The target was a DNA-binding transcriptional regulator from Winslowiella, or possibly one domain of it: MKSEDTLDWYPAQLPPVKIILGNAILEICKLGRPINTRTLLEYLQVAQNNQKRRDDKIAMQTAIDVLRDNQRINGRL

The starting antibody Fv, numbered sequentially along each chain, was: VH: QVQLQQPGAEVVKPGASVRLSCKASGYTFTRHSINWVKQRPGQGLEWIGNINLRYGNTNHNEKFKSKATLTADTSSSTAYMQLSSLTSDDSAVYYCARGVGRSGALGYWGQGTTLTVSS VL: DVQMTQSPASLSVSVGETVTITCRASENVEGYLAWYQQKQGKSPQLLVYAASTLAAGVPSRFSGSGSGTQYSLKINSLQSEDFGSYYCQHQIKVPSTFGSGTKLEIK

Computed backbone of the complex, before any changes:
Amino acid sequence: MKSEDTLDWYPAQLPPVKIILGNAILEICKLGRPINTRTLLEYLQVAQNNQKRRDDKIAMQTAIDVLRDNQRINGRL
Amino acid sequence: QVQLQQPGAEVVKPGASVRLSCKASGYTFTRHSINWVKQRPGQGLEWIGNINLRYGNTNHNEKFKSKATLTADTSSSTAYMQLSSLTSDDSAVYYCARGVGRSGALGYWGQGTTLTVSS
Amino acid sequence: DVQMTQSPASLSVSVGETVTITCRASENVEGYLAWYQQKQGKSPQLLVYAASTLAAGVPSRFSGSGSGTQYSLKINSLQSEDFGSYYCQHQIKVPSTFGSGTKLEIK
């Protein structure tokens, strides 16, 4: 894997991304679904469609990108 | 190979503006941030700000918010920093740098542009 | 802003000695801390990121450690090419800040 596939945004985005991922896990738990990258991405992609503010859209896309980037590094995509 | 190419020197007069360039190669330019760092002679490193080309936003150290304007041209894979209202305090080496990994640590550095503000 | 207090400001040491440089942050930086080496007249080079991960090509005599607000860079068996200045940097929030630096000189 080439180095340009790895995100380098962390200093500015960590607090909203933490909240988004934490909420996603809790919602998956409420629905009784298994917690894994697939179920997290499915949830976040739906939640992304409901974002209206630019900063919220960026934070949601960042959360999705973090999960996808981790899959590329450690797994199959 | 990731490379960030900067001109070696710029000489400008007080009160003028200058646009410093940072030409990127060896990676997908629009997927990463470009950071700018100032170093006065014999002194330490100061982070000026970055431009996140993936999302199109900028972040500034408040100290430099009115001094530095960060832009990029994606068709030429070049990041720019414009410094305005130049004074002798702006004389320094200016580096561009790209982050690595999820840490955002600066793994790739240009060679720096030495800016001299002189009459 | 997060202030990075780096110590010592300078060291005069001999080849073969072991050196430890410390960096203290004014608030928790959660391991988003990097170490850089800068030789005179050159660009900084990344040594360690994420507190303890060596950058590619960095010799194993370098190691980073720490968590929270306190971090260290250790150089075992110092070589002649290791002399120069060292800086820490946090990446936890805007603005990112560097430590004031440590100048490592030959005794």
């Amino acid at each position: 894997m080439k180095s340009e596939d790895t995100l380098d945004w962390y200093p500015a985005q960590l607090p909203p991304v933490k909240i988004i991922l934490g909420n996603a896990i809790l919602e998956i738990c409420k629905l009784g679904r298994p917690i894994n990258t697939r179920t997290l991405l499915e949830y976040l992609q739906v939640a992304q469609n409901n974002q209206k503010r630019r900063d919220d859209k960026i934070a949601m896309q960042t959360a999705i990108d973090v999960l996808r980037d981790n899959q590329r590094i450690n797994g199959r995509l | 190979q990731v490379q960030l190419q900067q001109p070696g020197a710029e000489v400008v007069k007080p009160g003028a503006s200058v646009r410093l360039s940072c030409k990127a190669s060896g990676y997908t330019f629009t997927r990463h941030s470009i950071n700018w760092v100032k170093q006065r002679p014999g002194q330490g490193l100061e982070w000026i700000g970055n431009i996140n080309l993936r999302y199109g936003n900028t972040n500034h150290n408040e100290k430099f918010k009115s001094k530095a304007t960060l832009t990029a041209d994606t068709s030429s894979s070049t990041a720019y920093m414009q410094l305005s209202s130049l004074t002798s305090d702006d004389s320094a080496v200016y580096y561009c740098a790209r982050g690595v990994g999820r840490s955002g640590a600066l793994g790739y550095w240009g060679q720096g542009t030495t800016l001299t503000v002189s009459s | 802003d997060v202030q990075m207090t780096q110590s010592p400001a300078s060291l005069s040491v001999s080849v073969g000695e072991t050196v430890t440089i410390t960096c203290r942050a004014s608030e928790n930086v959660e391991g988003y801390l990097a170490w850089y080496q800068q030789k005179q007249g050159k660009s900084p080079q990344l040594l360690v990121y994420a507190a303890s991960t060596l950058a590619a090509g960095v010799p194993s005599r370098f190691s980073g450690s720490g968590s929270g607000t306190q971090y260290s860079l250790k150089i075992n068996s110092l070589q002649s090419e290791d002399f120069g200045s060292y800086y820490c940097q946090h990446q936890i929030k805007v603005p990112s800040t560097f430590g004031s630096g440590t100048k490592l000189e030959i005794k």

All structures here were computed, and the effect of each substitution was inferred from those predictions rather than measured.

The light-chain Q91D/I92T mutant showed reduced predicted binding to the target. In CDR-L3, Q91 had rested against target P11, while I92 grazed P11 and L14. The mutant could not be placed reliably, so there were no new contacts to inspect. A carboxylate beside a proline ring may have been costly, but the two substitutions could not be judged separately.

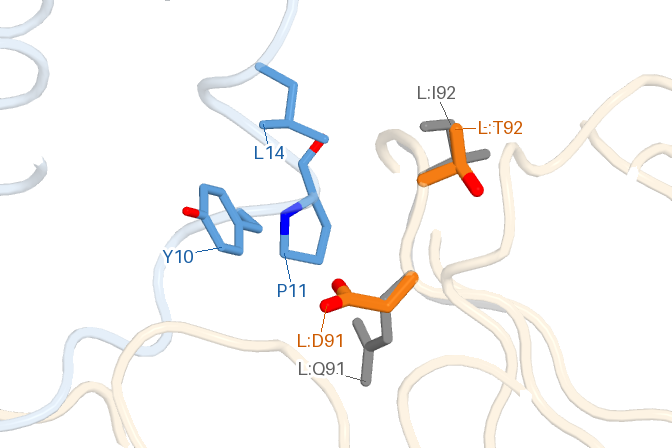
Light-chain Q91D and I92T are laid onto the earlier design's pose near target Y10, P11 and L14, with old side chains gray, new ones orange and target residues blue. These views use one predicted model apiece and draw its polar contacts as dashes; some don't hold up in repeat predictions, and the text doesn't count them.

Next came heavy-chain N57W, whose predicted binding was weaker than that of the current lead, the starting design. This CDR-H2 asparagine had only brushed target Q13 and R54, and with tryptophan there the model found no convincing complex. The indole may have been too large for the space at this edge of the interface.

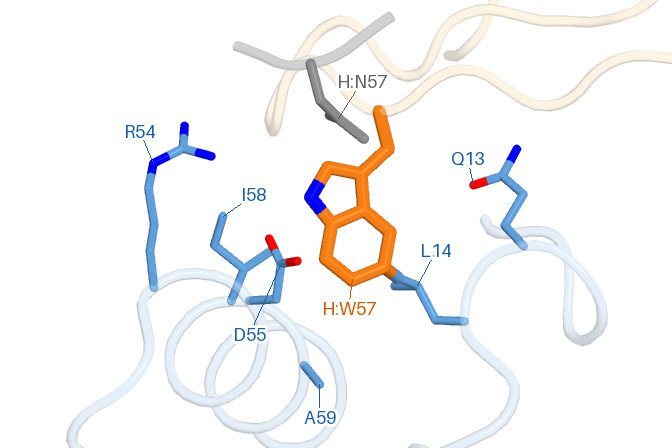
Heavy-chain N57W is shown with target Q13, L14, R54, D55, I58 and A59.

With heavy-chain H32N and light-chain Q91L engineered in, the Fv was predicted to be an essentially unchanged partner. In CDR-H1, H32 had lightly touched target E4, D5, T6 and D8, whereas asparagine hydrogen-bonded to the T6 backbone. Light-chain L91 lay against target Y10 instead of P11. The pose shifted, with heavy-chain R31 bonding to the target D5 backbone and heavy-chain R54 settling against D65. The rearrangement brought no net gain, and neither substitution was kept.

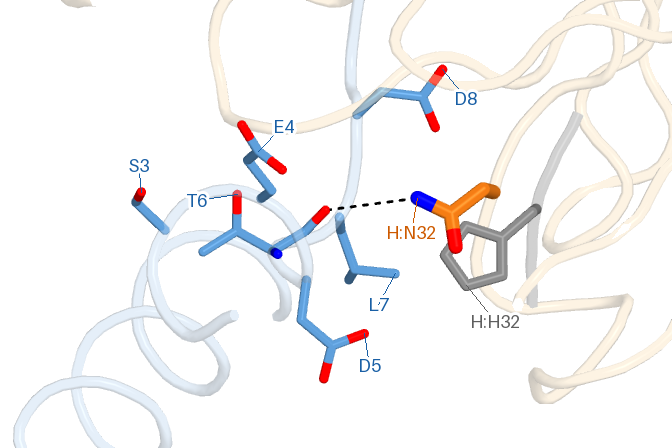
Heavy-chain H32N is shown with target S3, E4, D5, T6, L7 and D8.

The heavy-chain Y27L/R54L mutant was computed to bind less well. Y27, in CDR-H1, had no consistent contact with the target, but R54, in CDR-H2, had leaned on target L7 and formed a salt bridge with D65. No dependable pose emerged. Leucine cannot pair with a carboxylate, which made the missing bridge a likely cause, although a disturbance of CDR-H1 could have contributed.

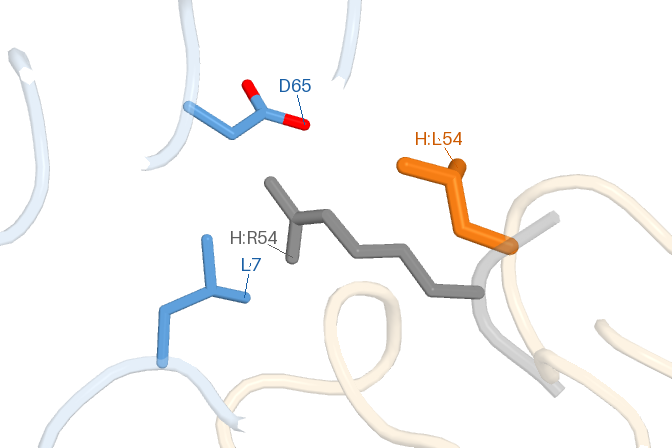
Heavy-chain R54L is shown with target L7 and D65.

For heavy-chain R98Y, modelled binding was weaker than that of the current lead. R98, at the base of CDR-H3, had made only glancing contact with target E4 and D8, and the tyrosine mutant could not be docked with confidence. Such light contacts hardly explained the loss. The arginine may have offered a useful positive charge near these acids, or supported the shape of its own loop.

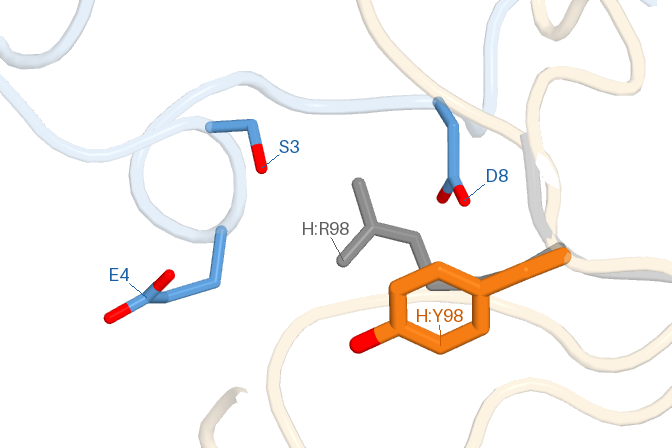
Heavy-chain R98Y is laid onto the earlier design's pose near target S3, E4 and D8.

Light-chain Q91Y was predicted to make the Fv a looser partner. Glutamine had sat against target P11, and although aromatic rings often stack well on proline, tyrosine gave no reliable pose. Since leucine had been tolerated here alongside heavy-chain H32N, the site seemed able to take a medium-sized neutral side chain more readily than a bulky ring.

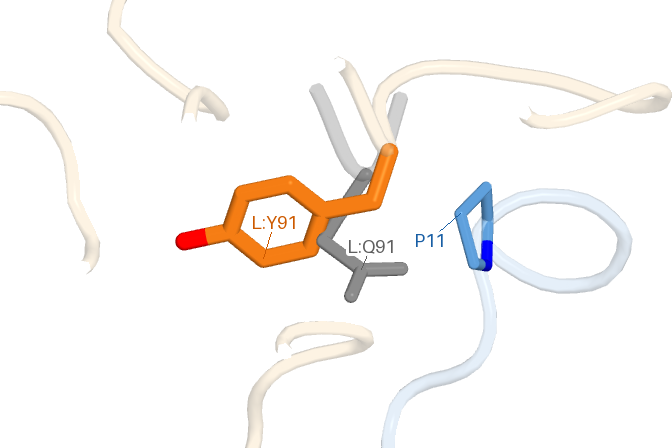
Light-chain Q91Y is shown with target P11.

The heavy-chain R31T/R54F mutant showed poorer binding in the prediction. Threonine removed a CDR-H1 positive charge that had been close to target R72, while phenylalanine replaced the arginine that touched L7 and paired with D65. The model could not settle on a complex, so any relief of repulsion was evidently insufficient. This again suggested that position 54 needed its charge, though it had not been changed alone.

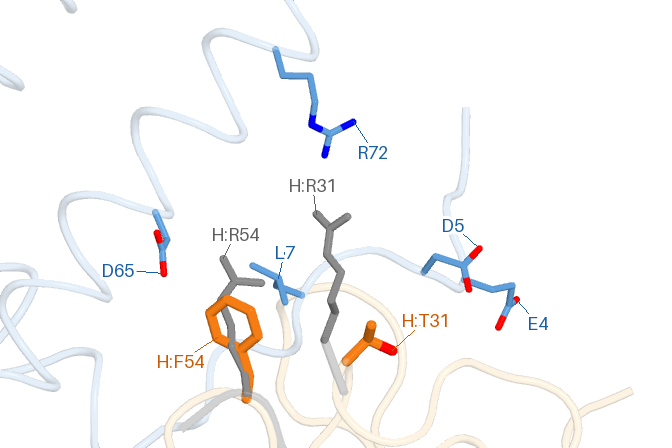
Heavy-chain R31T and R54F are shown with target E4, D5, L7, D65 and R72.

In the case of heavy-chain N52D/Y55G, both in CDR-H2, expected binding fell below that of the current lead. N52 had just reached target W9. Y55 had lain across I58, Q61 and T62 on a target helix and hydrogen-bonded to D65. The mutant had no trustworthy pose. Glycine stripped away that whole side chain, and aspartate added negative charge near an acidic surface, so either could have done harm.

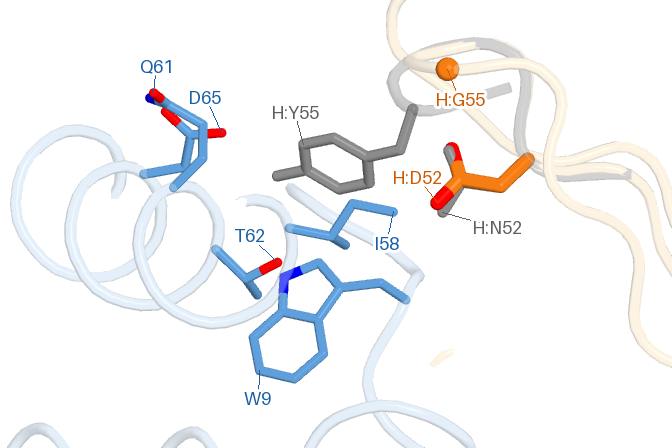
Heavy-chain Y55G and N52D are laid onto the earlier design's pose near target W9, I58, Q61, T62 and D65.

With heavy-chain Y108F, the Fv was modelled as an equally good partner. Neither tyrosine nor phenylalanine at this end of CDR-H3 made lasting contact with the target. The hydroxyl appeared dispensable, but removing it offered nothing, and the lead stayed as it was.

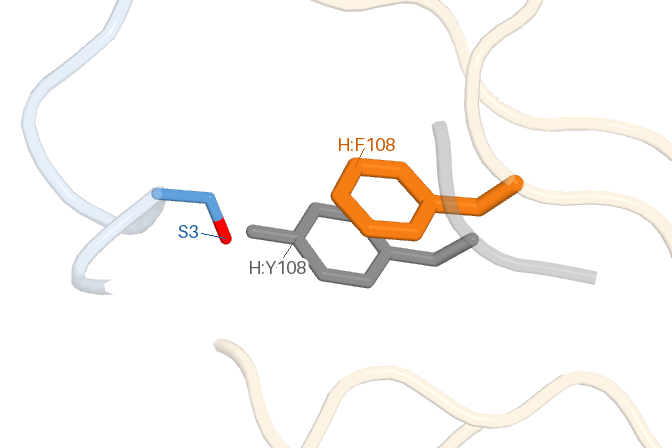
Heavy-chain Y108F is shown with target S3.

The heavy-chain T28D/S103D mutant showed about the same predicted binding. In CDR-H1, position 28 gave up a faint contact with target E4, and in CDR-H3, aspartate skimmed P11 much as serine had. Heavy-chain R31 gained contact with target L7 and hydrogen bonds to the backbones of D5 and D8, without improving the result. The acids were tolerated, probably because they were peripheral, but were not carried forward.

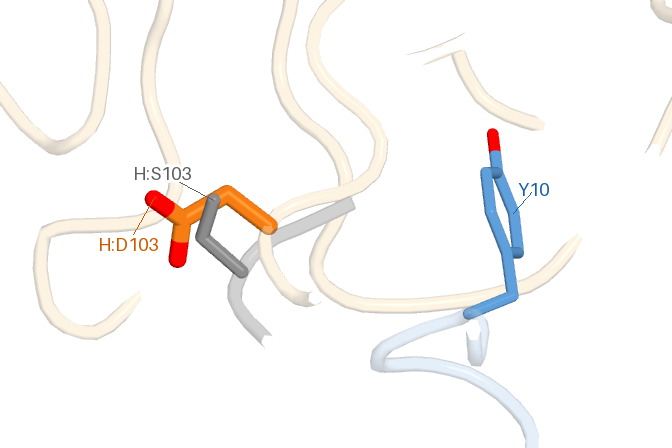
Heavy-chain S103D is shown with target Y10.

When heavy-chain G56P was combined with light-chain I92R, computed binding was on par with that of the current lead. In CDR-H2, glycine had scarcely met target R54, whereas the proline backbone accepted a hydrogen bond from it. Heavy-chain R54 also bonded to the target D8 backbone, and heavy-chain Y55 to T62. Light-chain R92, however, traded light contacts with target P11 and L14 for a position near the like-charged K18. Gains and repulsion may have cancelled, and the pair was set aside.

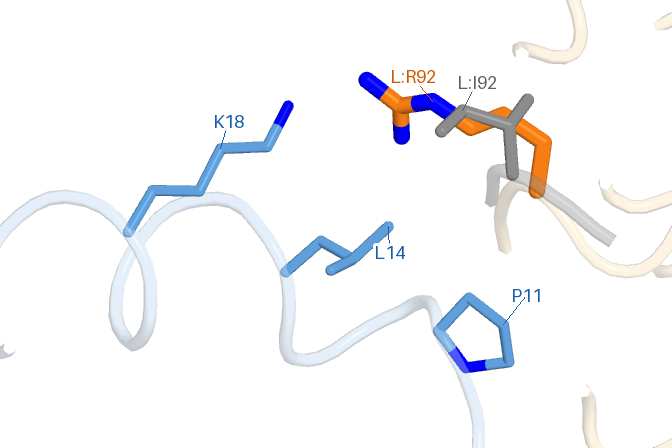
Light-chain I92R is shown with target P11, L14 and K18.

Heavy-chain G56A on its own left the Fv an unchanged partner in the prediction. Like proline, alanine replaced glycine's slight contact with a backbone hydrogen bond to target R54. With no second substitution to mask it, that bond seemed to be worth little, and glycine was retained.

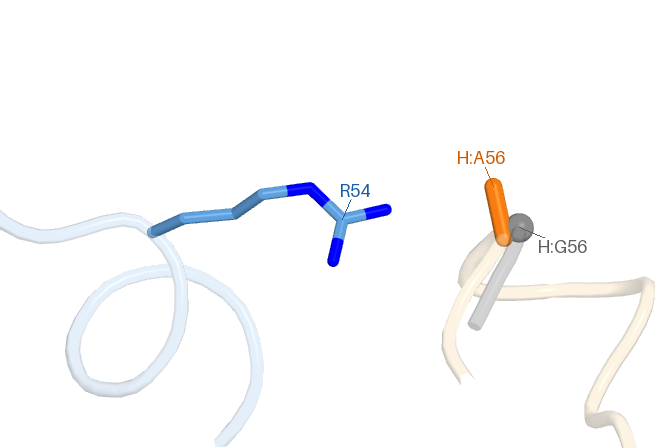
Heavy-chain G56A is shown with target R54.

The heavy-chain Y27P/G99W mutant showed diminished modelled binding. Y27 had made no steady contribution to the interface, but the backbone of G99, in CDR-H3, had hydrogen-bonded to target D8. No credible pose was obtained. Tryptophan may have blocked that close approach, and proline may have distorted CDR-H1, but the pair did not distinguish these possibilities.

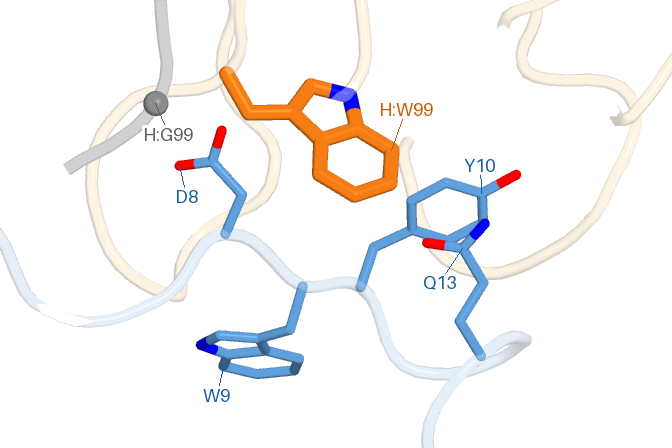
Heavy-chain G99W is shown with target D8, W9, Y10 and Q13.

For heavy-chain V100N, predicted binding was far stronger than that of the current lead. Valine at this CDR-H3 position had grazed target D8, and asparagine merely grazed S3, while heavy-chain R31 gained a hydrogen bond to the target D5 backbone. These contacts did not explain so large a gain, particularly as that bond had appeared in neutral mutants. Asparagine, lying between two glycines, may have favored a loop conformation that suited the target. This mutant became the current lead.

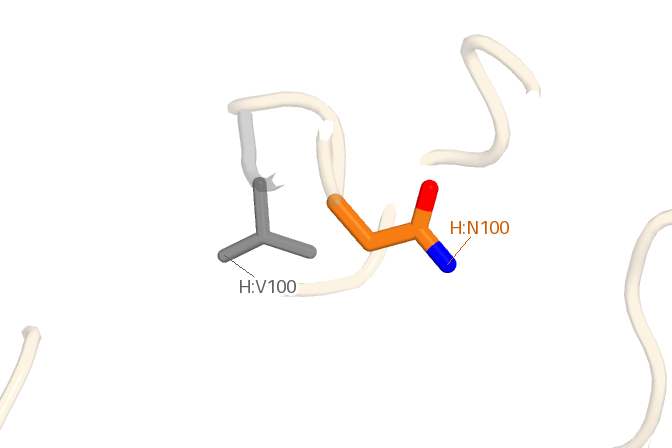
Heavy-chain V100N is shown, with no target residue close enough to be drawn.

Adding heavy-chain S33V and N59Y to that lead made it a tighter predicted partner. In CDR-H1, S33 had by then been only lightly touching target D8, whereas valine pressed against it and made a backbone hydrogen bond to it. In CDR-H2, N59 had rested on target A12, and the larger tyrosine reached Y10 and Q13. Heavy-chain W47 also met target Y10, heavy-chain G101 paired backbones with W9, and heavy-chain R102 bonded to N70. In exchange, heavy-chain R54 lost contact with target L7, light-chain Y32 with L14, and light-chain V94 with P11. A closer fit around target D8 to Y10 plausibly outweighed those losses. Neither substitution could be credited alone, and both joined V100N in the current lead.

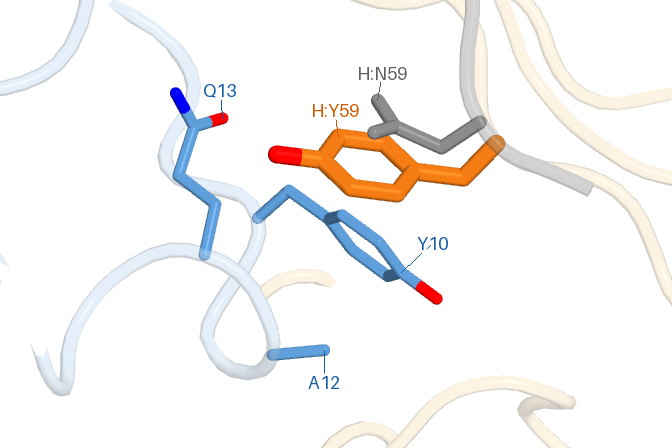
Heavy-chain N59Y is shown with target Y10, A12 and Q13.

The heavy-chain Y55F mutant of this lead showed greatly reduced predicted binding. Phenylalanine kept the backbone hydrogen bond to target R54 and the contacts with I58 and Q61, but lost the hydrogen bond to D65 and the contact with T62. Farther away, heavy-chain R102 let go of target T6 and N70. Only a hydroxyl had been removed, so its bond to D65 probably helped position the wider interface. Tyrosine was retained.

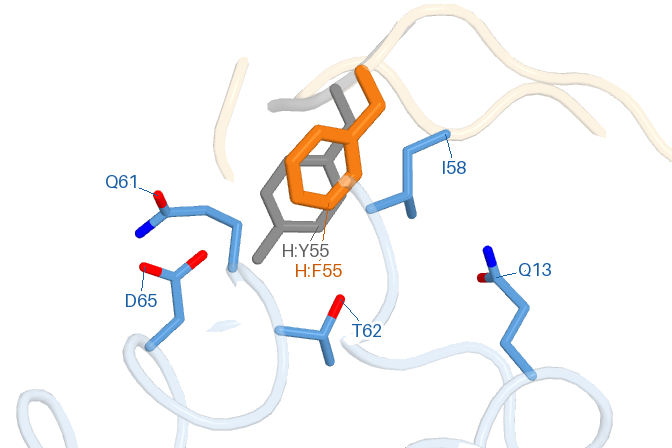
Heavy-chain Y55F is shown with target Q13, I58, Q61, T62 and D65.

The best design carried heavy-chain S33V, N59Y and V100N. It was predicted to bind far better than the starting Fv, with moderate confidence in the modelled interface. Its sequence was: VH: QVQLQQPGAEVVKPGASVRLSCKASGYTFTRHVINWVKQRPGQGLEWIGNINLRYGNTYHNEKFKSKATLTADTSSSTAYMQLSSLTSDDSAVYYCARGNGRSGALGYWGQGTTLTVSS VL: DVQMTQSPASLSVSVGETVTITCRASENVEGYLAWYQQKQGKSPQLLVYAASTLAAGVPSRFSGSGSGTQYSLKINSLQSEDFGSYYCQHQIKVPSTFGSGTKLEIK

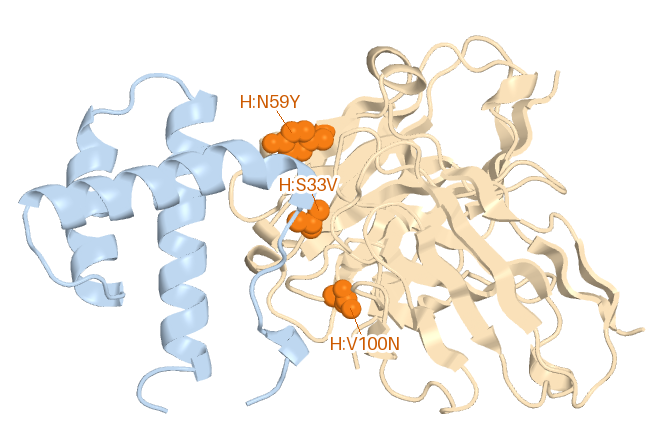
The whole final complex is shown with the target pale blue, the binder pale orange and side chains that differ from the start as orange spheres.

The predictions favored a binder that gripped both the target's T6 to Y10 loop and the helix bearing D65. On the helix, the clearest need was tyrosine at heavy-chain 55, with its ring on target I58, Q61 and T62 and its hydroxyl on D65. Arginine at heavy-chain 54 supplied a salt bridge to the same aspartate. On the loop, target D8 was held by heavy-chain H32 and the backbones of heavy-chain R31, V33, G99 and G101. Target Y10 was surrounded by heavy-chain W47, N50 and Y59 and light-chain V94 and S96. Asparagine at heavy-chain 100 gave the largest gain despite hardly touching the target, and valine at 33 with tyrosine at 59 added to it.

Around this core, the favored design had heavy-chain R31 paired with target D5 and D69 despite nearby R72, and heavy-chain R102 against T6 and W9 and bonded to N70. Light-chain E30 paired with target K18, and light-chain Y32 and the medium-sized, neutral Q91 lay against P11.

The predictions argued against removing the hydroxyl of heavy-chain Y55, or placing bulky aromatics at heavy-chain 57 or 98 or light-chain 91. Less certainly, since the evidence came from paired substitutions, they also disfavored a hydrophobic residue at heavy-chain 54, a large one at heavy-chain 99 and an acid at light-chain 91.